# Design review: a minibinder against acyl carrier protein

The starting design was an 85-residue minibinder that set three helices against acyl carrier protein from Pseudomonadota.

Target: MNVNVQQRVFKVFSEVLNRKETEIQPELSLRDDLQLDSLQQMTLFIALEDEFEHSLPPEEVTGLVTVKDIVSFIDRKLQETASA

Starting binder: MRESMFDAAVEVQRERLQRLFRRIEERLGEDGPWFPFRVLFYVYYGDDLDGVSPDVADILEEFKDPIVEAYRALKRLVRRYRRLR

Predicted starting complex, target first:
Amino acid sequence: MNVNVQQRVFKVFSEVLNRKETEIQPELSLRDDLQLDSLQQMTLFIALEDEFEHSLPPEEVTGLVTVKDIVSFIDRKLQETASA
Amino acid sequence: MRESMFDAAVEVQRERLQRLFRRIEERLGEDGPWFPFRVLFYVYYGDDLDGVSPDVADILEEFKDPIVEAYRALKRLVRRYRRLR
């Protein structure tokens, strides 16, 4: 489950940031390691919403620091939807 | 392929948002990696963000329409690009 979400997240990161999927690792910080500015992060979250067909409201994504945080957040959202 | 031209269109909208957020940052003296998300949340959802003062709200209302317009345009472009792939 987590692996499927992680692989899809990595593909979206690669697509949006024009980086190889191998450069995307769970422990990387969006700001410090990937050096994303706020607008790249907005574009990334828009693409993630489209990939997973799930809303990622800005107030819920505030404070997500690493790629792993994003994977975990999305995994939780998808589990909530599957229970419905 | 037209992907580079599409990427340029996305970049135009990102530059618009960047300029708007910089103007707001200058007025408020606030920045940071989540500041644009906080502004977007206020503007897009219309809620008062954790004790936003009337002075801050007035400034955000000044920029509301152009921020919403640019964000919606960015959203449409990103979604269109992904669906063409």
């Amino acid at each position: 489950m987590n692996v499927n979400v992680q692989q899809r997240v990595f593909k979206v990161f690669s697509e949006v940031l024009n980086r190889k999927e191998t450069e995307i690792q769970p422990e990387l910080s969006l700001r410090d390691d990937l050096q994303l500015d706020s607008l790249q992060q907005m574009t990334l979250f828009i693409a993630l919403e489209d990939e997973f067909e799930h809303s990622l409201p800005p107030e819920e994504v505030t404070g997500l620091v690493t790629v792993k945080d994003i994977v975990s957040f999305i995994d939780r959202k998808l589990q909530e939807t599957a229970s419905a | 392929m037209r992907e580079s031209m599409f990427d340029a269109a996305v970049e135009v909208q990102r530059e618009r948002l960047q300029r708007l957020f910089r103007r707001i940052e200058e007025r408020l003296g606030e920045d940071g990696p989540w500041f644009p998300f906080r502004v977007l949340f206020y503007v897009y959802y219309g809620d008062d963000l954790d004790g936003v003062s009337p002075d801050v709200a007035d400034i955000l209302e000044e920029f509301k329409d152009p921020i919403v317009e640019a964000y919606r345009a960015l959203k449409r472009l990103v979604r269109r690009y992904r669906r063409l792939r």

Binder helix 1 lay along target L39, M42 and T43. Helix 2 reached target M42, F45 and the stretch around P58, while helix 3 covered target I46 and formed salt bridges with E15, D50 and E51.

Every structure and binding effect described here was computed, not measured. Each candidate added mutations to the incumbent, the best binder so far, and was compared with it.

## D7R + R14Q + F37W + R82M

Binder D7 had no stable contact, R14 hydrogen-bonded to target T43, F37 sat against target Q41, M42, F45, P58 and V61, and R82 paired with target E15, D50 and E51. The candidate was predicted to improve binding and became the incumbent.

R7 hydrogen-bonded to the backbone of target E15 and V16, Q14 kept the T43 bond, and W37 exchanged V61 for T62. M82 gave up the salt bridges but still lay against target A47, D50 and E51. The new backbone bonds and larger ring may have helped, though neither was isolated.

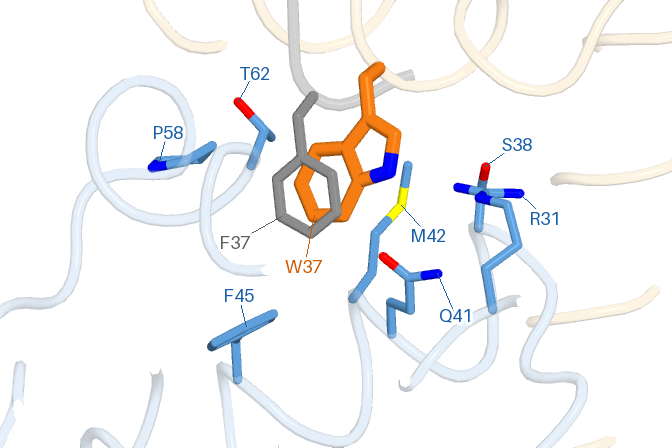
F37W beside target Q41, M42, F45, P58 and T62, with the old side chain gray, the new orange and target residues blue. Throughout, dashed lines are the polar contacts of just the one model drawn; only those that persist from model to model count as bonds in the text.

## R7H

Binder R7 bonded to the backbone of target E15 and V16 and touched N18. Histidine scored about the same, so R7 stayed. H7 reproduced those contacts, suggesting that hydrogen bonding mattered more here than a full positive charge.

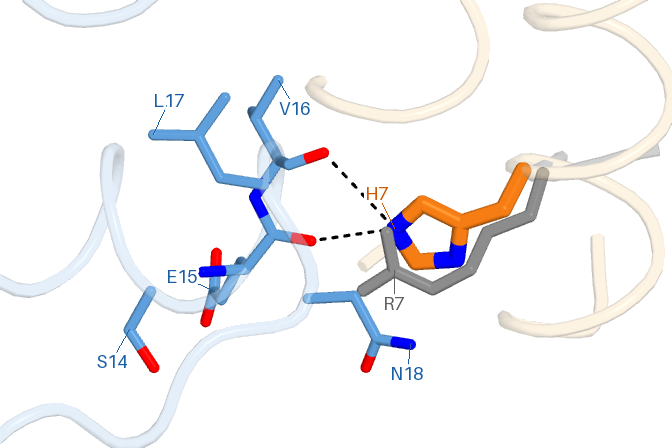
R7H beside target E15, V16 and N18.

## F21Y + R85M

Binder F21 rested on target L39 and M42, and R85 formed a salt bridge with target E15. The pair was predicted to impair binding severely.

Y21 kept both neighbors, M85 touched E15 without a charge, and binder R7 and Q14 each lost a contact. A hydroxyl may have suited the nonpolar patch poorly, but the lost salt bridge could also have contributed.

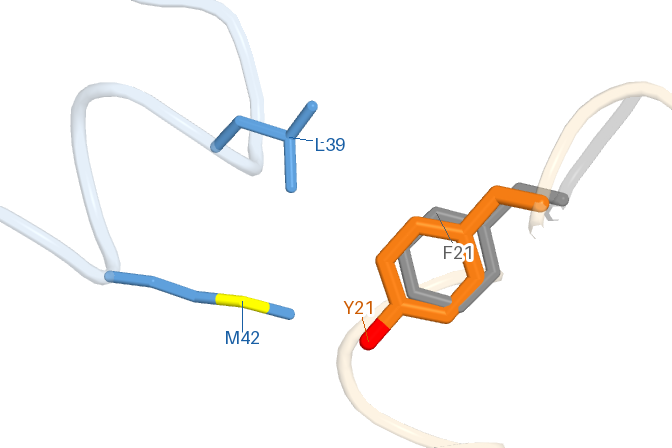
F21Y beside target L39 and M42.

## E3P + Q14N + F41Y + L74V

Binder E3 grazed target N18, Q14 met target L39 and T43, F41 touched target P58, E59 and T62, and L74 lay on target I46. By the score, this candidate was far inferior.

N14 and V74 kept their partners, while P3 had none. Y41 hydrogen-bonded to target E49 and the L56 backbone, but binder R7 lost both backbone bonds. The pose appeared to have shifted, perhaps gaining at one edge at the other's expense.

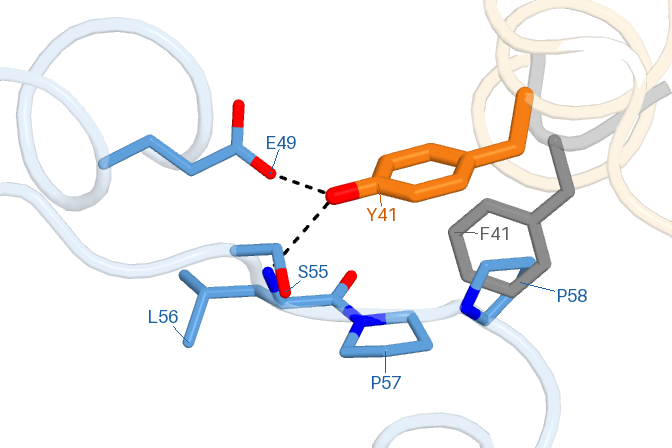
F41Y near target E49, L56, P57 and P58, with the old binder laid onto the new pose.

## E3Q + K75Y + Y81R + R83E

Binder E3 and Y81 only brushed target N18 and E15, respectively; K75 lay on target I46, and R83 paired with target D50. Predicted binding was greatly impaired, and the complex could not be modelled with confidence. Repulsion between E83 and target D50 was one plausible cause.

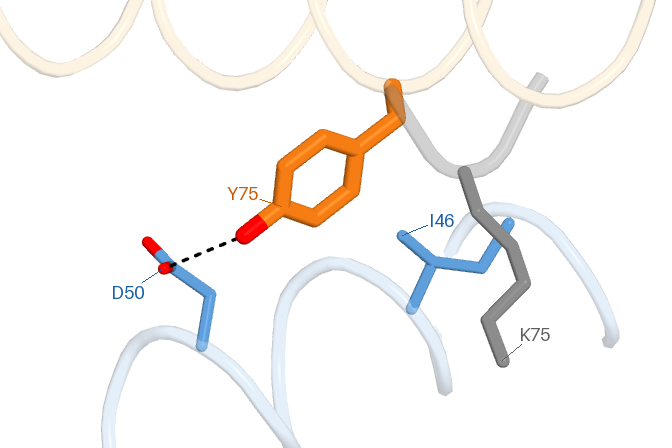
K75Y beside target I46 and D50.

## E3T + V10K + F21Q + R85N

Binder E3 and V10 skimmed target N18 and T43, respectively, F21 covered target L39 and M42, and R85 paired with target E15. The result was far inferior by the score, with no reliable placement. Like the F21Y candidate, it made position 21 more polar and removed R85, leaving those effects entangled.

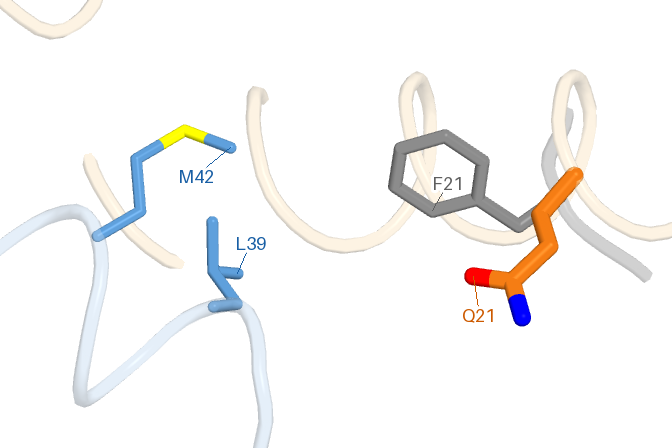
F21Q beside target L39 and M42.

## P33Q + W37H + L74Q + K75Y

Binder P33 touched target R31 and bonded through its backbone to S38. W37 occupied the patch around target F45, while L74 and K75 flanked target I46. The mutations were predicted to impair binding heavily and left the pose uncertain. Polar replacements for W37 and L74 may have weakened two hydrophobic contacts at once.

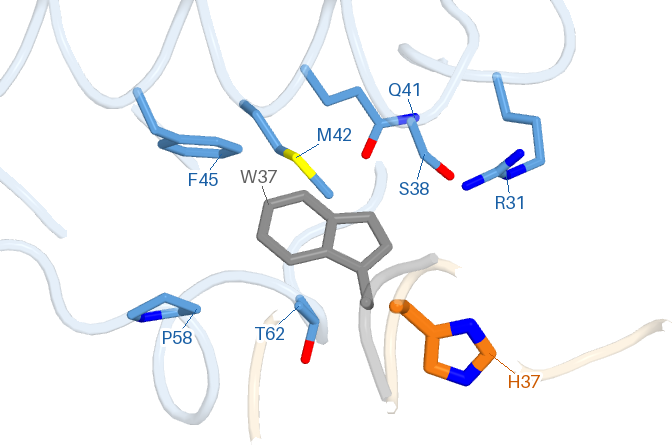
W37H near target M42, F45 and P58, with the variant laid onto the earlier design's pose.

## V10L + P33T + Y71F + M82R

Binder V10 grazed target T43, P33 met target R31 and S38, Y71 touched target M42 and I46, and M82 lay against target A47, D50 and E51. This combination proved inferior by the score.

L10 settled against T43, F71 kept its partners and R82 recovered three salt bridges, but T33 lost its hold. Losing proline may have loosened the loop; the restored charge pairs did not rescue the candidate.

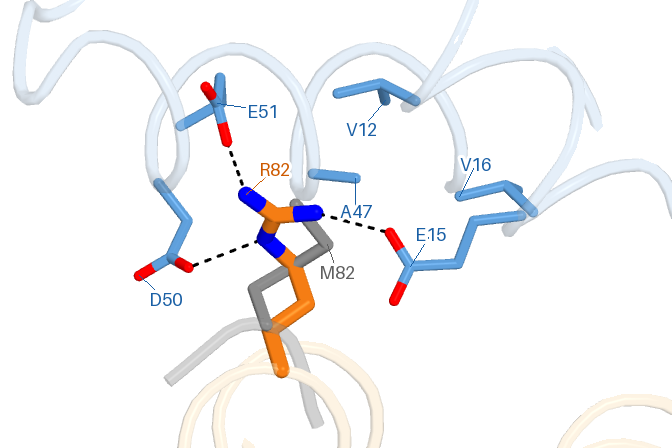
M82R beside target E15, A47, D50 and E51.

## R7G + R83Y

Binder R7 bonded to the backbone of target E15 and V16, and R83 paired with target D50. Together the mutations were predicted to impair binding. G7 made no lasting contact and Y83 hardly reached D50. Both polar anchors were gone, which probably outweighed a new contact between binder F6 and target V16.

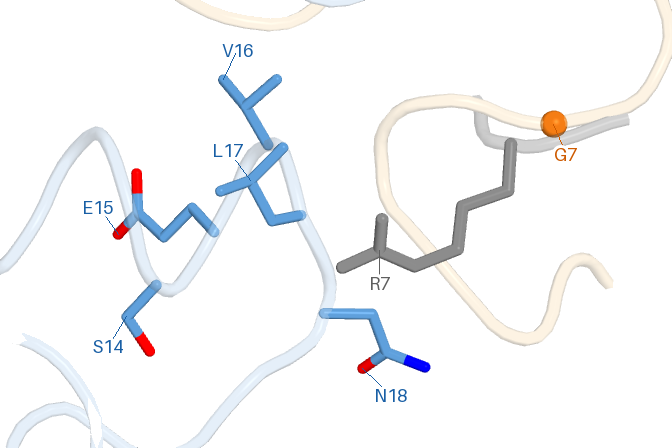
R7G beside target E15, V16 and N18.

## R7V + V10N

Binder R7 supplied the same backbone bonds, and V10 lay at the fringe of target T43. The score placed this candidate below the incumbent. V7 retained only the contact with target N18, and N10 stayed marginal. Unlike arginine or histidine, valine had no side-chain hydrogen-bond donor, a likely reason for the decline.

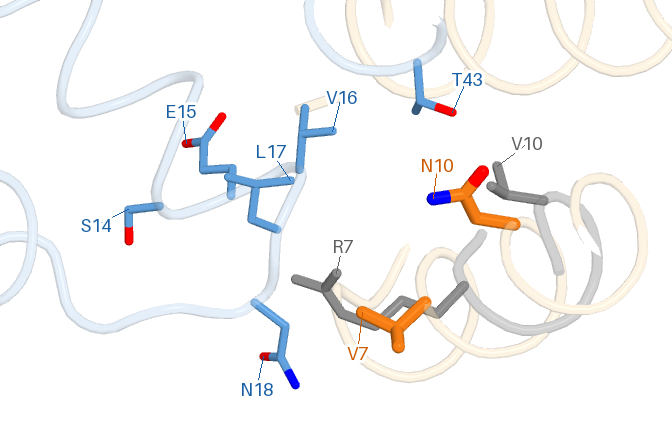
R7V + V10N near target E15, V16, N18 and T43.

## F41A

Binder F41, in helix 2, touched target P58, E59 and T62. Alanine was predicted to improve binding and was carried forward.

A41 touched only P58, but binder W37 gained a hydrogen bond to target Q41, and binder Y45 reached target P57. Removing the ring may have let the helix seat better, consistent with the poor showing of the candidate carrying tyrosine here.

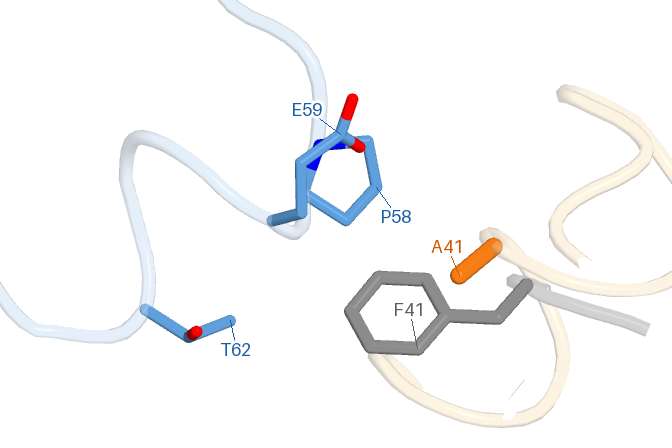
F41A beside target P58, E59 and T62.

## V10A + D47T

Binder V10 scarcely met target T43, and loop residue D47 sat near the similarly charged target E59. Predicted binding was essentially unchanged, and the incumbent stood. A10 lost contact, while binder T47 and L49 touched E59. Either the repulsion had been mild or the two mutations offset each other.

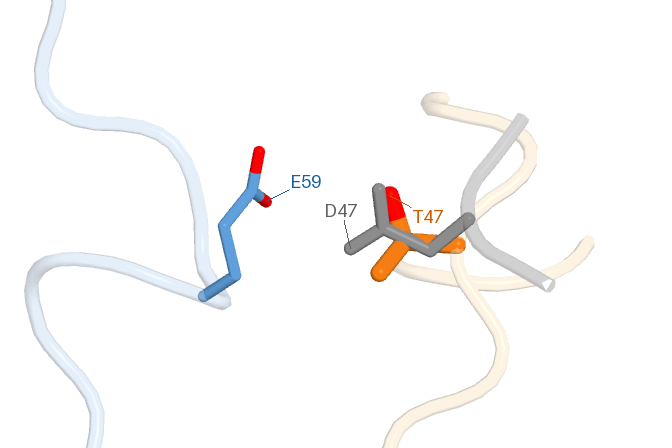
D47T beside target E59.

## L40V + M82K

Binder L40 rested on target M42, and M82 on target A47 and D50. The pair was far inferior by the score.

V40 still touched M42, and K82 formed a salt bridge with target E51 but left A47. The contacts gained with F41A also disappeared. A shorter, β-branched residue at 40 or a charge at 82 may have disturbed the fit.

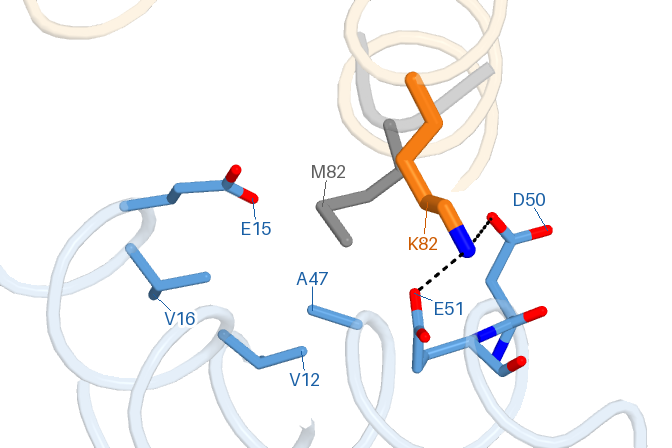
M82K beside target A47, D50 and E51.

## R7H + L17F + P33A + W37Y

Binder R7 bonded to the target backbone, L17 touched target L39, P33 met target R31 and S38, and W37 hydrogen-bonded to target Q41 beside the F45 patch. The set was predicted to impair binding.

H7 kept its bonds, and F17 reached target M42 as binder F21 lost it. A33 disengaged, and Y37 lost Q41. Because R7H alone had been neutral, the other mutations were the likelier causes.

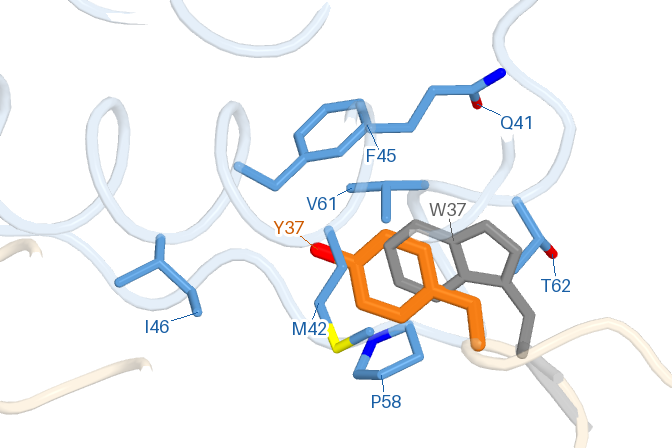
W37Y beside target Q41, M42, F45 and P58.

## E3R + R85V

Binder E3 brushed target N18, while R85 paired with target E15 and E51. The candidate scored level with the incumbent and was not kept. V85 made only a glancing contact with E15, but R3 formed a salt bridge to it, possibly compensating from the binder's opposite end.

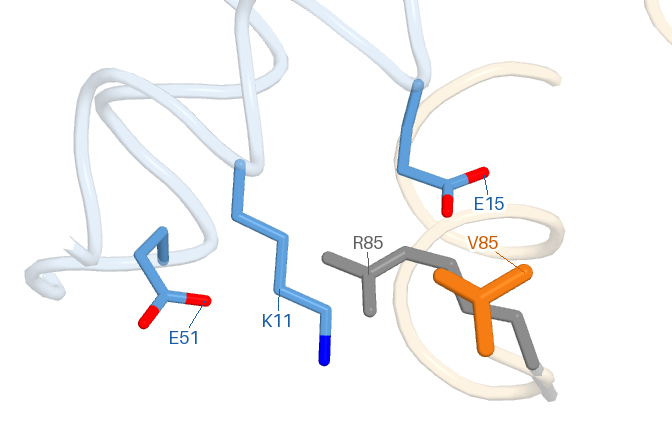
R85V beside target E15 and E51.

## Q18R + Y81F

Neither binder Q18, in helix 1, nor Y81, in helix 3, had a stable target contact in the incumbent. The candidate was superior by the score and replaced it.

R18 formed a salt bridge with target D37 and lay along L39, while F81 rested against target E15. Arginine suited an acid beside a hydrophobic residue, although the gain could have come from either mutation.

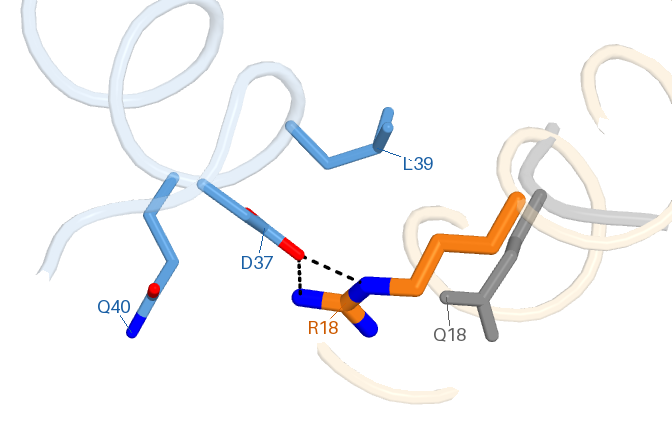
Q18R beside target D37, L39 and Q40.

## What this target wants from a binder

The best design carried D7R + R14Q + Q18R + F37W + F41A + Y81F + R82M. It was far superior to the start by the score, with a confidently modelled interface.

Final binder: MRESMFRAAVEVQQERLRRLFRRIEERLGEDGPWFPWRVLAYVYYGDDLDGVSPDVADILEEFKDPIVEAYRALKRLVRRFMRLR

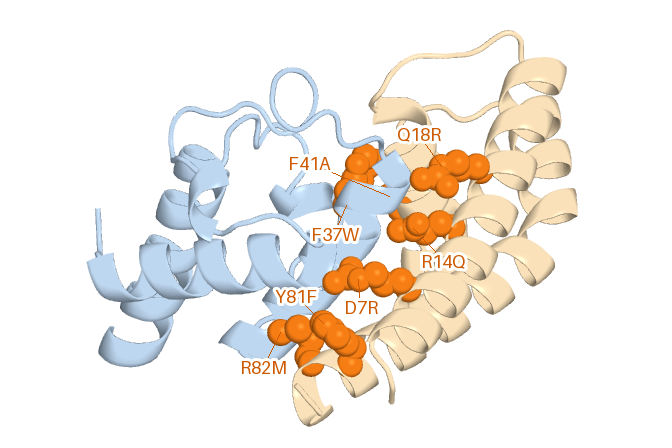
The whole final complex, with the target pale blue, the binder pale orange and side chains differing from the start as orange spheres.

The predictions favored a hydrophobic center: binder L17 and F21 on target L39, F21 and L40 on target M42, W37 over target F45 and P58, and Y71, L74 and V78 around target I46. Beside target P58, they preferred alanine to phenylalanine at binder 41, the only gain traced to a single mutation.

At the rim, they favored a hydrogen-bond donor, arginine or histidine, at binder 7 for the backbone of target E15 and V16. The best design also placed binder Q14 at target T43, and arginines at 18, 83 and 85 opposite target D37, D50 and E15/E51, respectively.

Extra salt bridges did not guarantee better predicted binding: candidates with arginine or lysine at binder 82 trailed their methionine-bearing incumbents. The predictions also discouraged replacing binder P33 or R83 and adding polarity at 21 or 74, though those cautions all came from combined mutations.